The starting design was a nanobody directed at a secreted protein from Streptomyces. All structures and binding effects here are model predictions, and experiments might show otherwise.

Target: MRAKIIHGLAAAAMLAVPLTAGTASAAAPAASRTIAAPQGCTHWYLYNKEGTTEGYICGYYATGWVRDDRADGRCPFTRFYTWDDEVVDGPLVGPKGTVKNFTVYAPNGGQFLGYASIKWASC

Starting nanobody: QVQLQESGGGLVQPGGSLRLSCAASGDISSILSSGWYRQSPGKQRELVATILPDGDRFHVYSVKGRFTISRENAKNAWYLQMNSLKPEDTGVYYCHAYRRRRGQSWGQGTQVTVSS

A model of the two together, with the target as the first chain:
Amino acid sequence: MRAKIIHGLAAAAMLAVPLTAGTASAAAPAASRTIAAPQGCTHWYLYNKEGTTEGYICGYYATGWVRDDRADGRCPFTRFYTWDDEVVDGPLVGPKGTVKNFTVYAPNGGQFLGYASIKWASC
Amino acid sequence: QVQLQESGGGLVQPGGSLRLSCAASGDISSILSSGWYRQSPGKQRELVATILPDGDRFHVYSVKGRFTISRENAKNAWYLQMNSLKPEDTGVYYCHAYRRRRGQSWGQGTQVTVSS
């Protein structure tokens, strides 16, 4: 199954949001979530059989989380694309149940297209 | 600049099929991703499907398994095969391209009407 983009959902799914704070945890994300995209940002919510990722693309940066959903040696990550035909990948996450928060920046002062995809790699 | 021209819209009964075509001309090498959006009356324009710069194809959940985007590079064209059409698929369909350096190109739109 290919990853899906759910742009048509007016509200972000009430999916797990990563917890704050300095102790790393595979716990479900905190309940403190905003279902509407911040102004000037595009919301993404994507999943495939390996994982789930959600966040916001805000021009020169993208911020969100990724979770590994399957114990099979495949680690999901989020892929972003720039207006300058570049690819920026977020972090791999594993093992199953692990959630990683991330922020990535478009290189060379560029900006992201308003679209992301979910991929996986062996880990 | 890139110019986009849609064709293939029309009136169809529920369960029917249509194939939309988008022909691109002009600065084709600037196109980074190619897609289709739609707009129903009273709603915002929404993504239907896109071909990403790395060649992956995405379809929004509401059309998965029914619609298929494809691209024919030799003709600078991409297509939306729409099967098992439902009344809620009614709207104006726009071909769309993200272009290098923050550009977007839109077609004029083609009406798709699914009516019982």

Residues are numbered sequentially along each chain. The nanobody's CDR2 lay across target strands, with Thr50, Leu52 and Pro53 against a patch formed by target Tyr81 and Tyr115. Its Asp54 formed salt bridges with target Arg79 and Lys119, and its Asp56 also paired with Lys119. Leu32 in CDR1 and Tyr98, Arg100 and Arg101 in CDR3 met the target loops carrying Trp83, Asp85 and Leu113. Each mutant was made from, and compared with, the best design so far, called the template.

## Mutant 1: Leu32→Trp and Gln104→Arg

Leu32→Trp with Gln104→Arg appeared to compromise predicted binding. Leu32 had nestled against target Trp83, Asp85 and Leu113, while Gln104 in CDR3 only grazed Trp83. The mutant could not be placed reliably. The bulky indole may have crowded the loops, but either mutation could have been responsible.

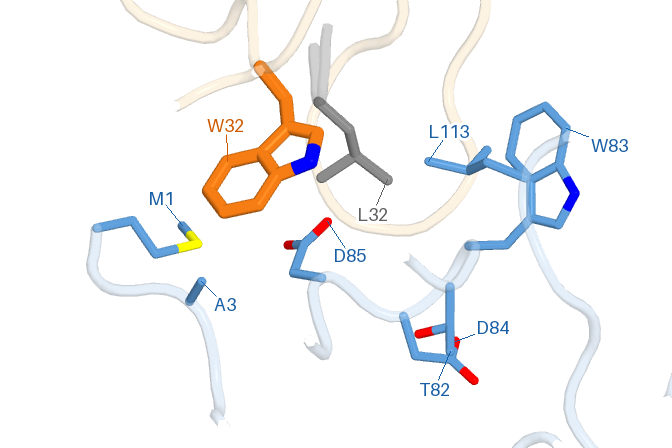
Leu32→Trp near target Trp83, Asp85 and Leu113, with the old side chain gray, the new one orange and target residues blue. These views use one predicted model apiece and draw its polar contacts as dashes; the text counts only contacts that most of the models share.

## Mutant 2: Asp56→Trp

For Asp56→Trp, the predicted outcome was a loss of affinity. Tryptophan has no charge to replace the salt bridge to target Lys119, a plausible cause, although no dependable pose emerged.

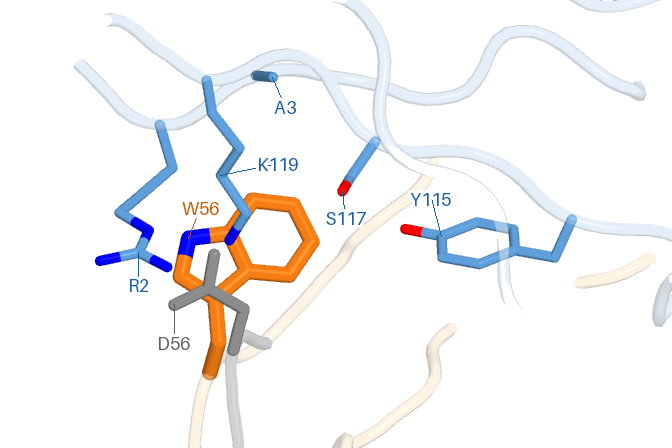
Asp56→Trp overlaid on the template's pose, near target Tyr115, Ser117 and Lys119.

## Mutant 3: Asp56→Glu

With Asp56→Glu in place, predicted binding fell sharply, and the pose was uncertain. Glutamate kept the charge that had paired with target Lys119 but added a methylene, suggesting that reach mattered as well as charge.

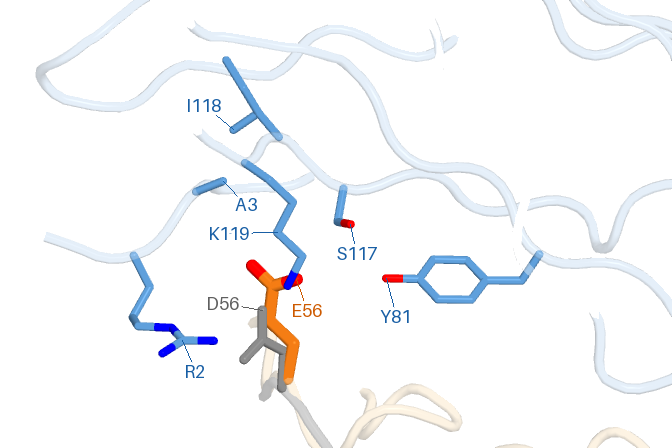
Asp56→Glu overlaid on the template's pose, near target Tyr81, Ser117 and Lys119.

## Mutant 4: Leu52→Ile and Gly103→Arg

Leu52→Ile with Gly103→Arg appeared to compromise modelled binding severely. Leu52 had rested on target Tyr81 and Tyr115, and Gly103 had brushed Trp83. Isoleucine branches closer to the backbone and arginine restricts CDR3 more than glycine, but their effects could not be separated, and no trustworthy pose was found.

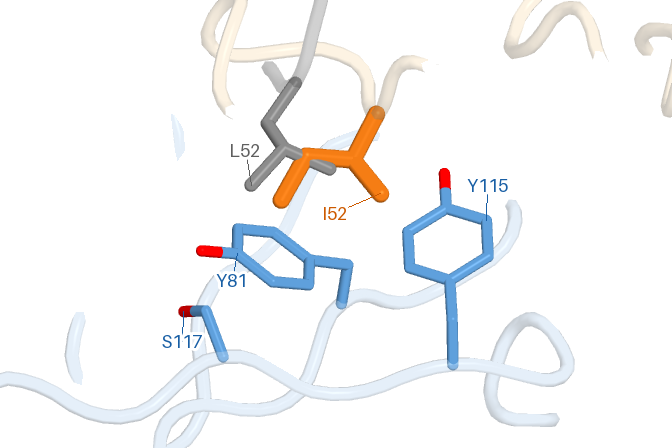
Leu52→Ile beside target Tyr81, Tyr115 and Ser117.

## Mutant 5: Asp54→Glu

For Asp54→Glu, the prediction was a large loss of affinity. Asp54 had bridged target Arg79 and Lys119 while lying against Tyr81 and hydrogen-bonding to it. The mutant's placement was unresolved, but a longer side chain would plausibly overshoot this compact arrangement.

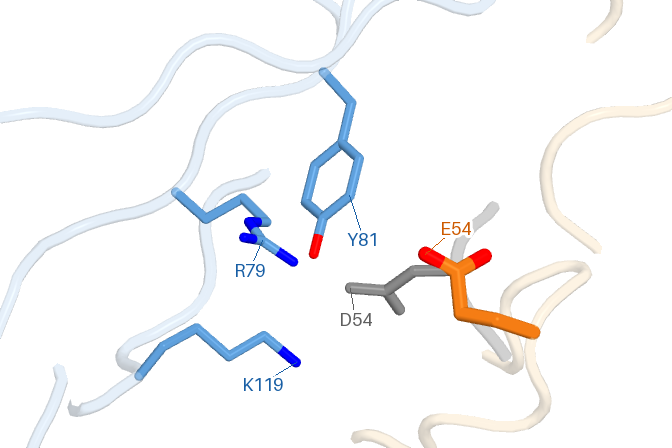
Asp54→Glu overlaid on the template's pose, near target Arg79, Tyr81 and Lys119.

## Mutant 6: Phe58→Leu and Arg101→Asn

With Phe58→Leu and Arg101→Asn in place, predicted binding rose sharply. Phe58 in CDR2 had made no consistent contact, whereas leucine lightly touched target Leu46 and Ala116. Asn101 only skimmed target Trp83, losing arginine's backbone hydrogen bond.

The nanobody shifted, bringing its framework to target Tyr115, where Tyr37 formed a hydrogen bond and Leu47 made close contact. This reseating may explain the gain, though the mutant alone could not show which mutation caused it. It became the template.

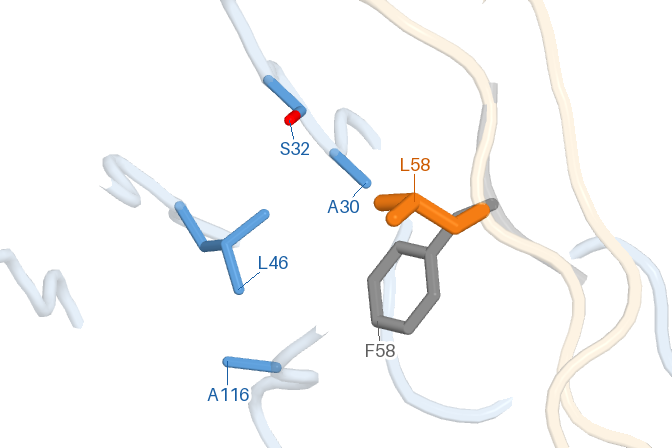
Phe58→Leu near target Leu46 and Ala116, with the earlier binder overlaid on the new pose.

## Mutant 7: Asn101→Arg

The reversion Asn101→Arg appeared to boost predicted binding. The pose moved again, and arginine regained the backbone-to-backbone hydrogen bond with target Trp83 and added a salt bridge to Asp84. A long cationic side chain seemed to suit this acidic loop. The mutant became the template, and since it differed from the start only by Phe58→Leu, it showed that leucine was beneficial by itself.

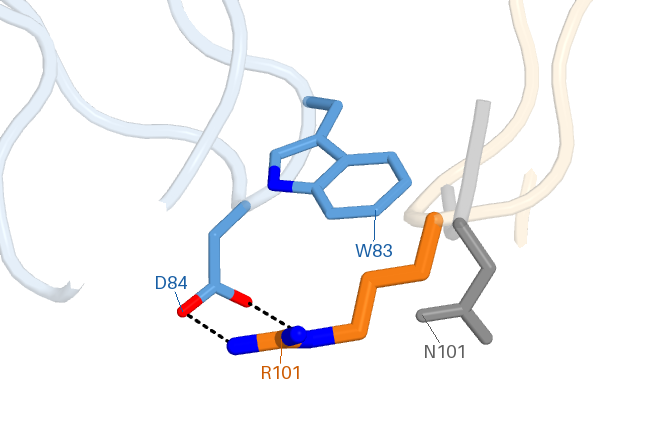
Asn101→Arg beside target Trp83 and Asp84, with the earlier binder overlaid on the new pose.

## Mutant 8: Tyr98→Lys

For Tyr98→Lys, the predicted outcome was a gain of affinity. Tyrosine had leaned on target Leu113 and Tyr115 and hydrogen-bonded to the Gly114 backbone. Lysine lay along Trp83 and Leu113, hydrogen-bonded to the Trp83 backbone and paired with Asp85. Its greasy stem and charged tip probably suited this mixed surface.

As the pose shifted, the binder's Leu58 settled against target Leu46 and Tyr115, and its Lys64 bonded to the backbone of target Tyr47. The binder gave up Leu32's contact with Trp83, Tyr37's bond to Tyr115 and Asp54's bridge to Arg79. This mutant became the template.

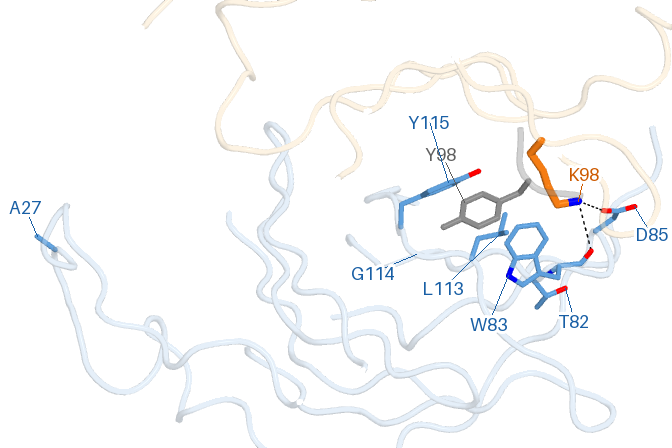
Tyr98→Lys among target Trp83, Asp85, Leu113, Gly114 and Tyr115.

## Mutant 9: Arg100→Asp

With Arg100→Asp in place, predicted binding fell steeply. Arginine had rested against target Met1, while aspartate made only glancing contact with Asp85. Repulsion from the acidic loop may have unsettled CDR3, since the binder's Arg102 lost its backbone bond to target Trp83. Leu32 also left target Met1, and Thr50 left Tyr115.

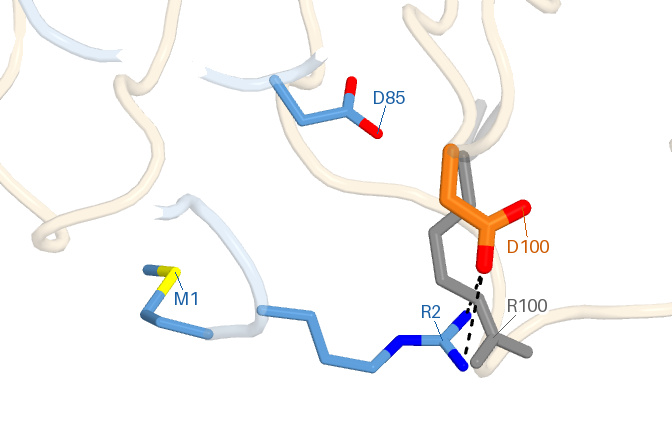
Arg100→Asp near target Met1, Arg2 and Asp85.

## Mutant 10: Leu52→Phe

Leu52→Phe appeared to weaken modelled binding greatly. Phenylalanine kept leucine's contacts with target Tyr81 and Tyr115 and also reached Ser117. However, the binder's Pro53 came away from Tyr81, Leu58 from Tyr115 and Leu32 from Met1, as though the larger ring had propped the surfaces apart.

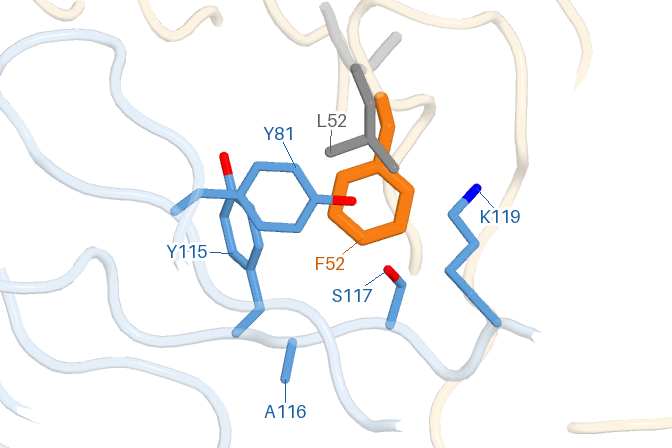
Leu52→Phe beside target Tyr81, Tyr115 and Ser117.

## Mutant 11: Lys98→Arg

For Lys98→Arg, the prediction was a large loss of affinity. Arginine still touched target Trp83 and Leu113 and paired with Asp85, but lacked lysine's hydrogen bond to the Trp83 backbone. The binder's Arg101 and Arg102 lost their backbone bonds to Asp85 and Trp83, respectively. The broad guanidinium probably fitted less well than a compact amine.

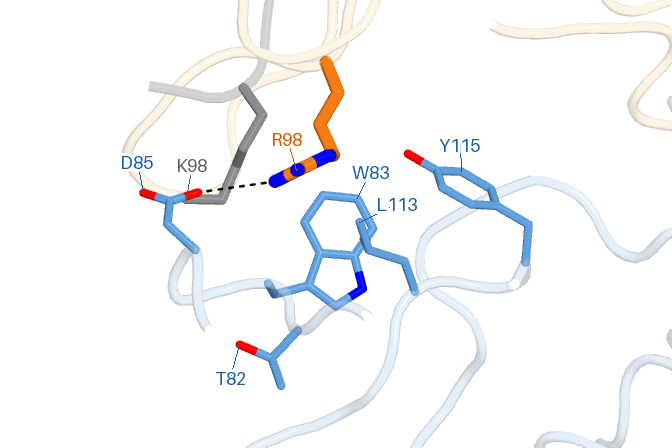
Lys98→Arg among target Trp83, Asp85 and Leu113.

## Mutant 12: Asp56→Ser

With Asp56→Ser in place, computed binding dropped sharply. The salt bridge to target Lys119 became a hydrogen bond, while the binder's Leu32 lost target Met1 and its Lys64 lost target Tyr47's backbone. Taken with tryptophan and glutamate, serine suggested that this position needed both a negative charge and a short reach.

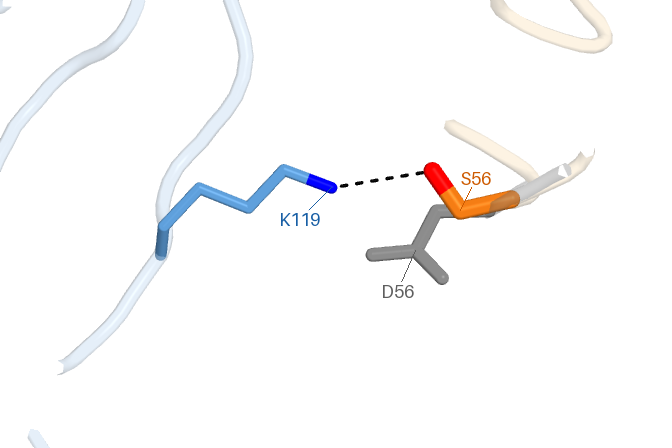
Asp56→Ser beside target Lys119.

## Mutant 13: Ser33→Glu and Arg101→Asn

Ser33→Glu with Arg101→Asn appeared to compromise predicted binding heavily, leaving no credible pose. Ser33 in CDR1 had grazed target Tyr115, and Arg101 had made a backbone hydrogen bond to Asp85. Asparagine had already fared worse than arginine at 101, and glutamate may have been awkward beside the aromatic patch, but their shares were unknown.

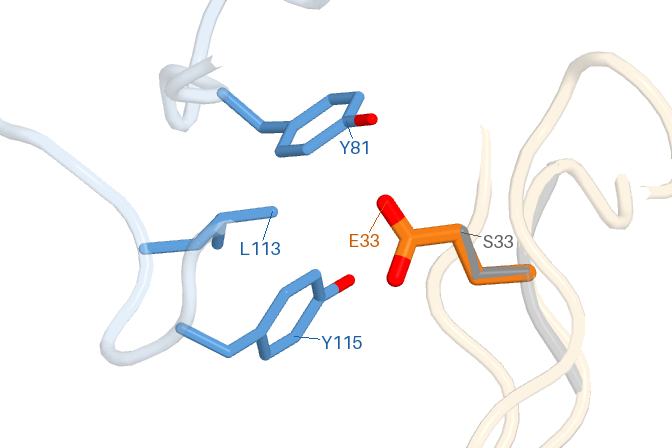
Ser33→Glu overlaid on the template's pose, near target Tyr81, Leu113 and Tyr115.

## Mutant 14: Thr50→Phe

For Thr50→Phe, the predicted outcome was a large loss of affinity. Both side chains lay against target Tyr115, so the contacts did not explain the result. There may simply have been too little room for a ring.

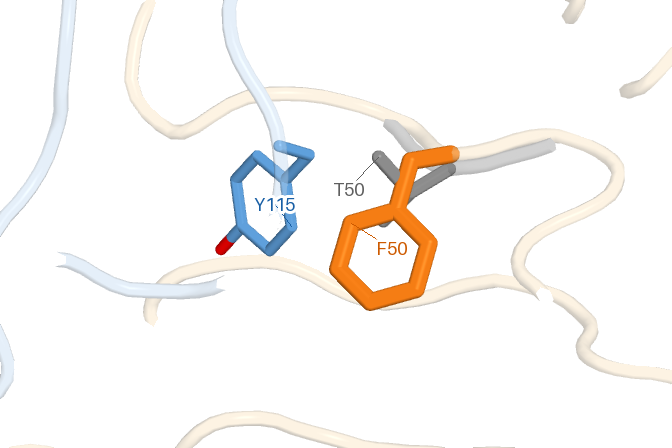
Thr50→Phe beside target Tyr115.

## Mutant 15: Leu58→Arg

With Leu58→Arg in place, predicted binding fell markedly. Arginine retained leucine's contact with target Leu46 but not with Tyr115. The binder's Tyr61 and Lys64 lost interactions with target Tyr47, and its Leu32 left Met1. A long, charged residue seemed ill suited to this largely nonpolar spot.

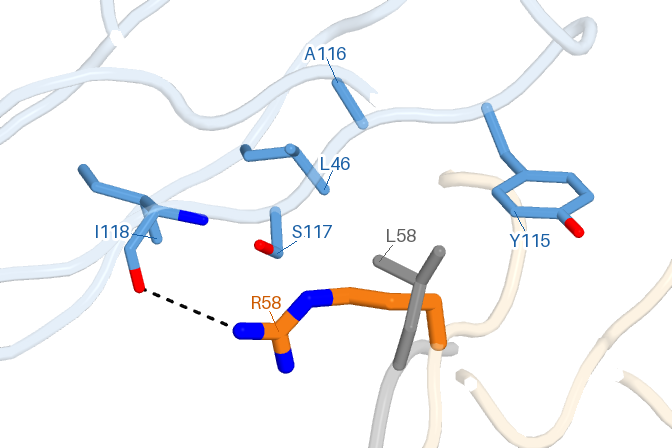
Leu58→Arg near target Leu46, Tyr115 and Ala116.

## Mutant 16: Leu58→Ile

Leu58→Ile appeared to be roughly neutral for predicted binding, and the template kept leucine. Isoleucine touched target Ser117 instead of Leu46 and Tyr115. Considering phenylalanine and arginine too, moderate aliphatic bulk seemed to matter more here than any particular contact.

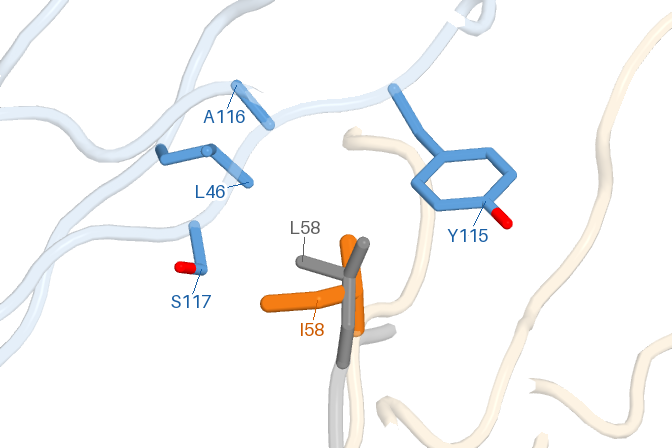
Leu58→Ile near target Leu46, Tyr115 and Ser117.

## Mutant 17: Arg100→Ala and Arg102→Trp

For Arg100→Ala with Arg102→Trp, the prediction was a large loss of affinity, with no reliable placement. Arg100 had touched target Met1. Arg102 had lain against Trp83, bonded to its backbone and paired with Asp84. Removing positive charge near the acidic loop was a plausible cause, but neither mutation was tested alone.

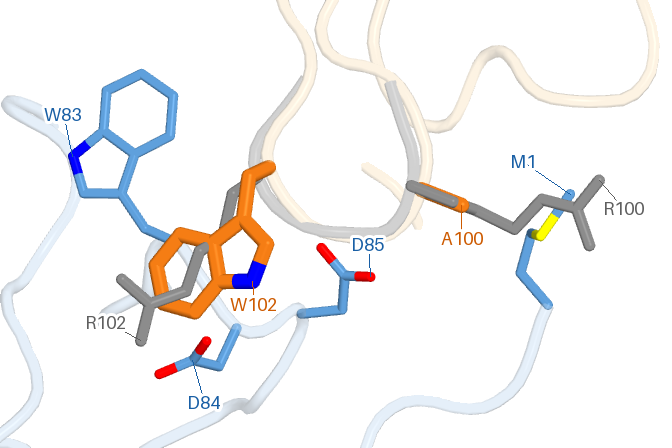
Arg100→Ala and Arg102→Trp overlaid on the template's pose, near target Met1, Trp83, Asp84 and Asp85.

## The final design

Mutant 8 was the best overall, carrying Phe58→Leu and Tyr98→Lys. Its predicted binding was far better than the start's, and its interface was modelled with confidence.

Final nanobody: QVQLQESGGGLVQPGGSLRLSCAASGDISSILSSGWYRQSPGKQRELVATILPDGDRLHVYSVKGRFTISRENAKNAWYLQMNSLKPEDTGVYYCHAKRRRRGQSWGQGTQVTVSS

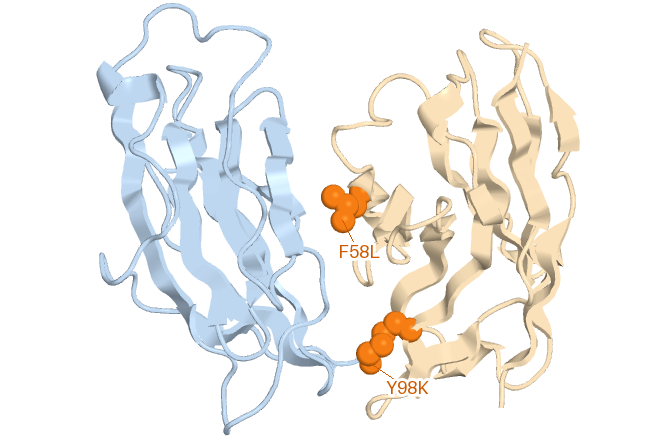
The final complex, with the target pale blue, the binder pale orange and the side chains changed from the start as orange spheres.

## What this target wants

At the target loop of Trp83, Asp84 and Asp85, the predictions favored a cationic CDR3 able to make backbone hydrogen bonds. That meant lysine at binder position 98, rather than tyrosine or arginine, and retaining Arg100, Arg101 and Arg102, although Arg102 was never varied alone. Opposite target Lys119, they favored short acidic side chains, Asp54 and Asp56.

Around target Tyr81, Tyr115 and Leu46, they favored modest, uncharged binder residues: Thr50, Leu52, Pro53 and leucine or isoleucine at 58. The framework extended the interface, with Leu47 against target Tyr115 and with Tyr61 and Lys64 at target Tyr47.

The predictions argued against aromatic rings at 50, 52, 56 and 58, arginine at 58, an acid at 100 and lengthening either aspartate. Even substitutions that preserved charge could be costly, so side-chain length and shape deserved equal attention.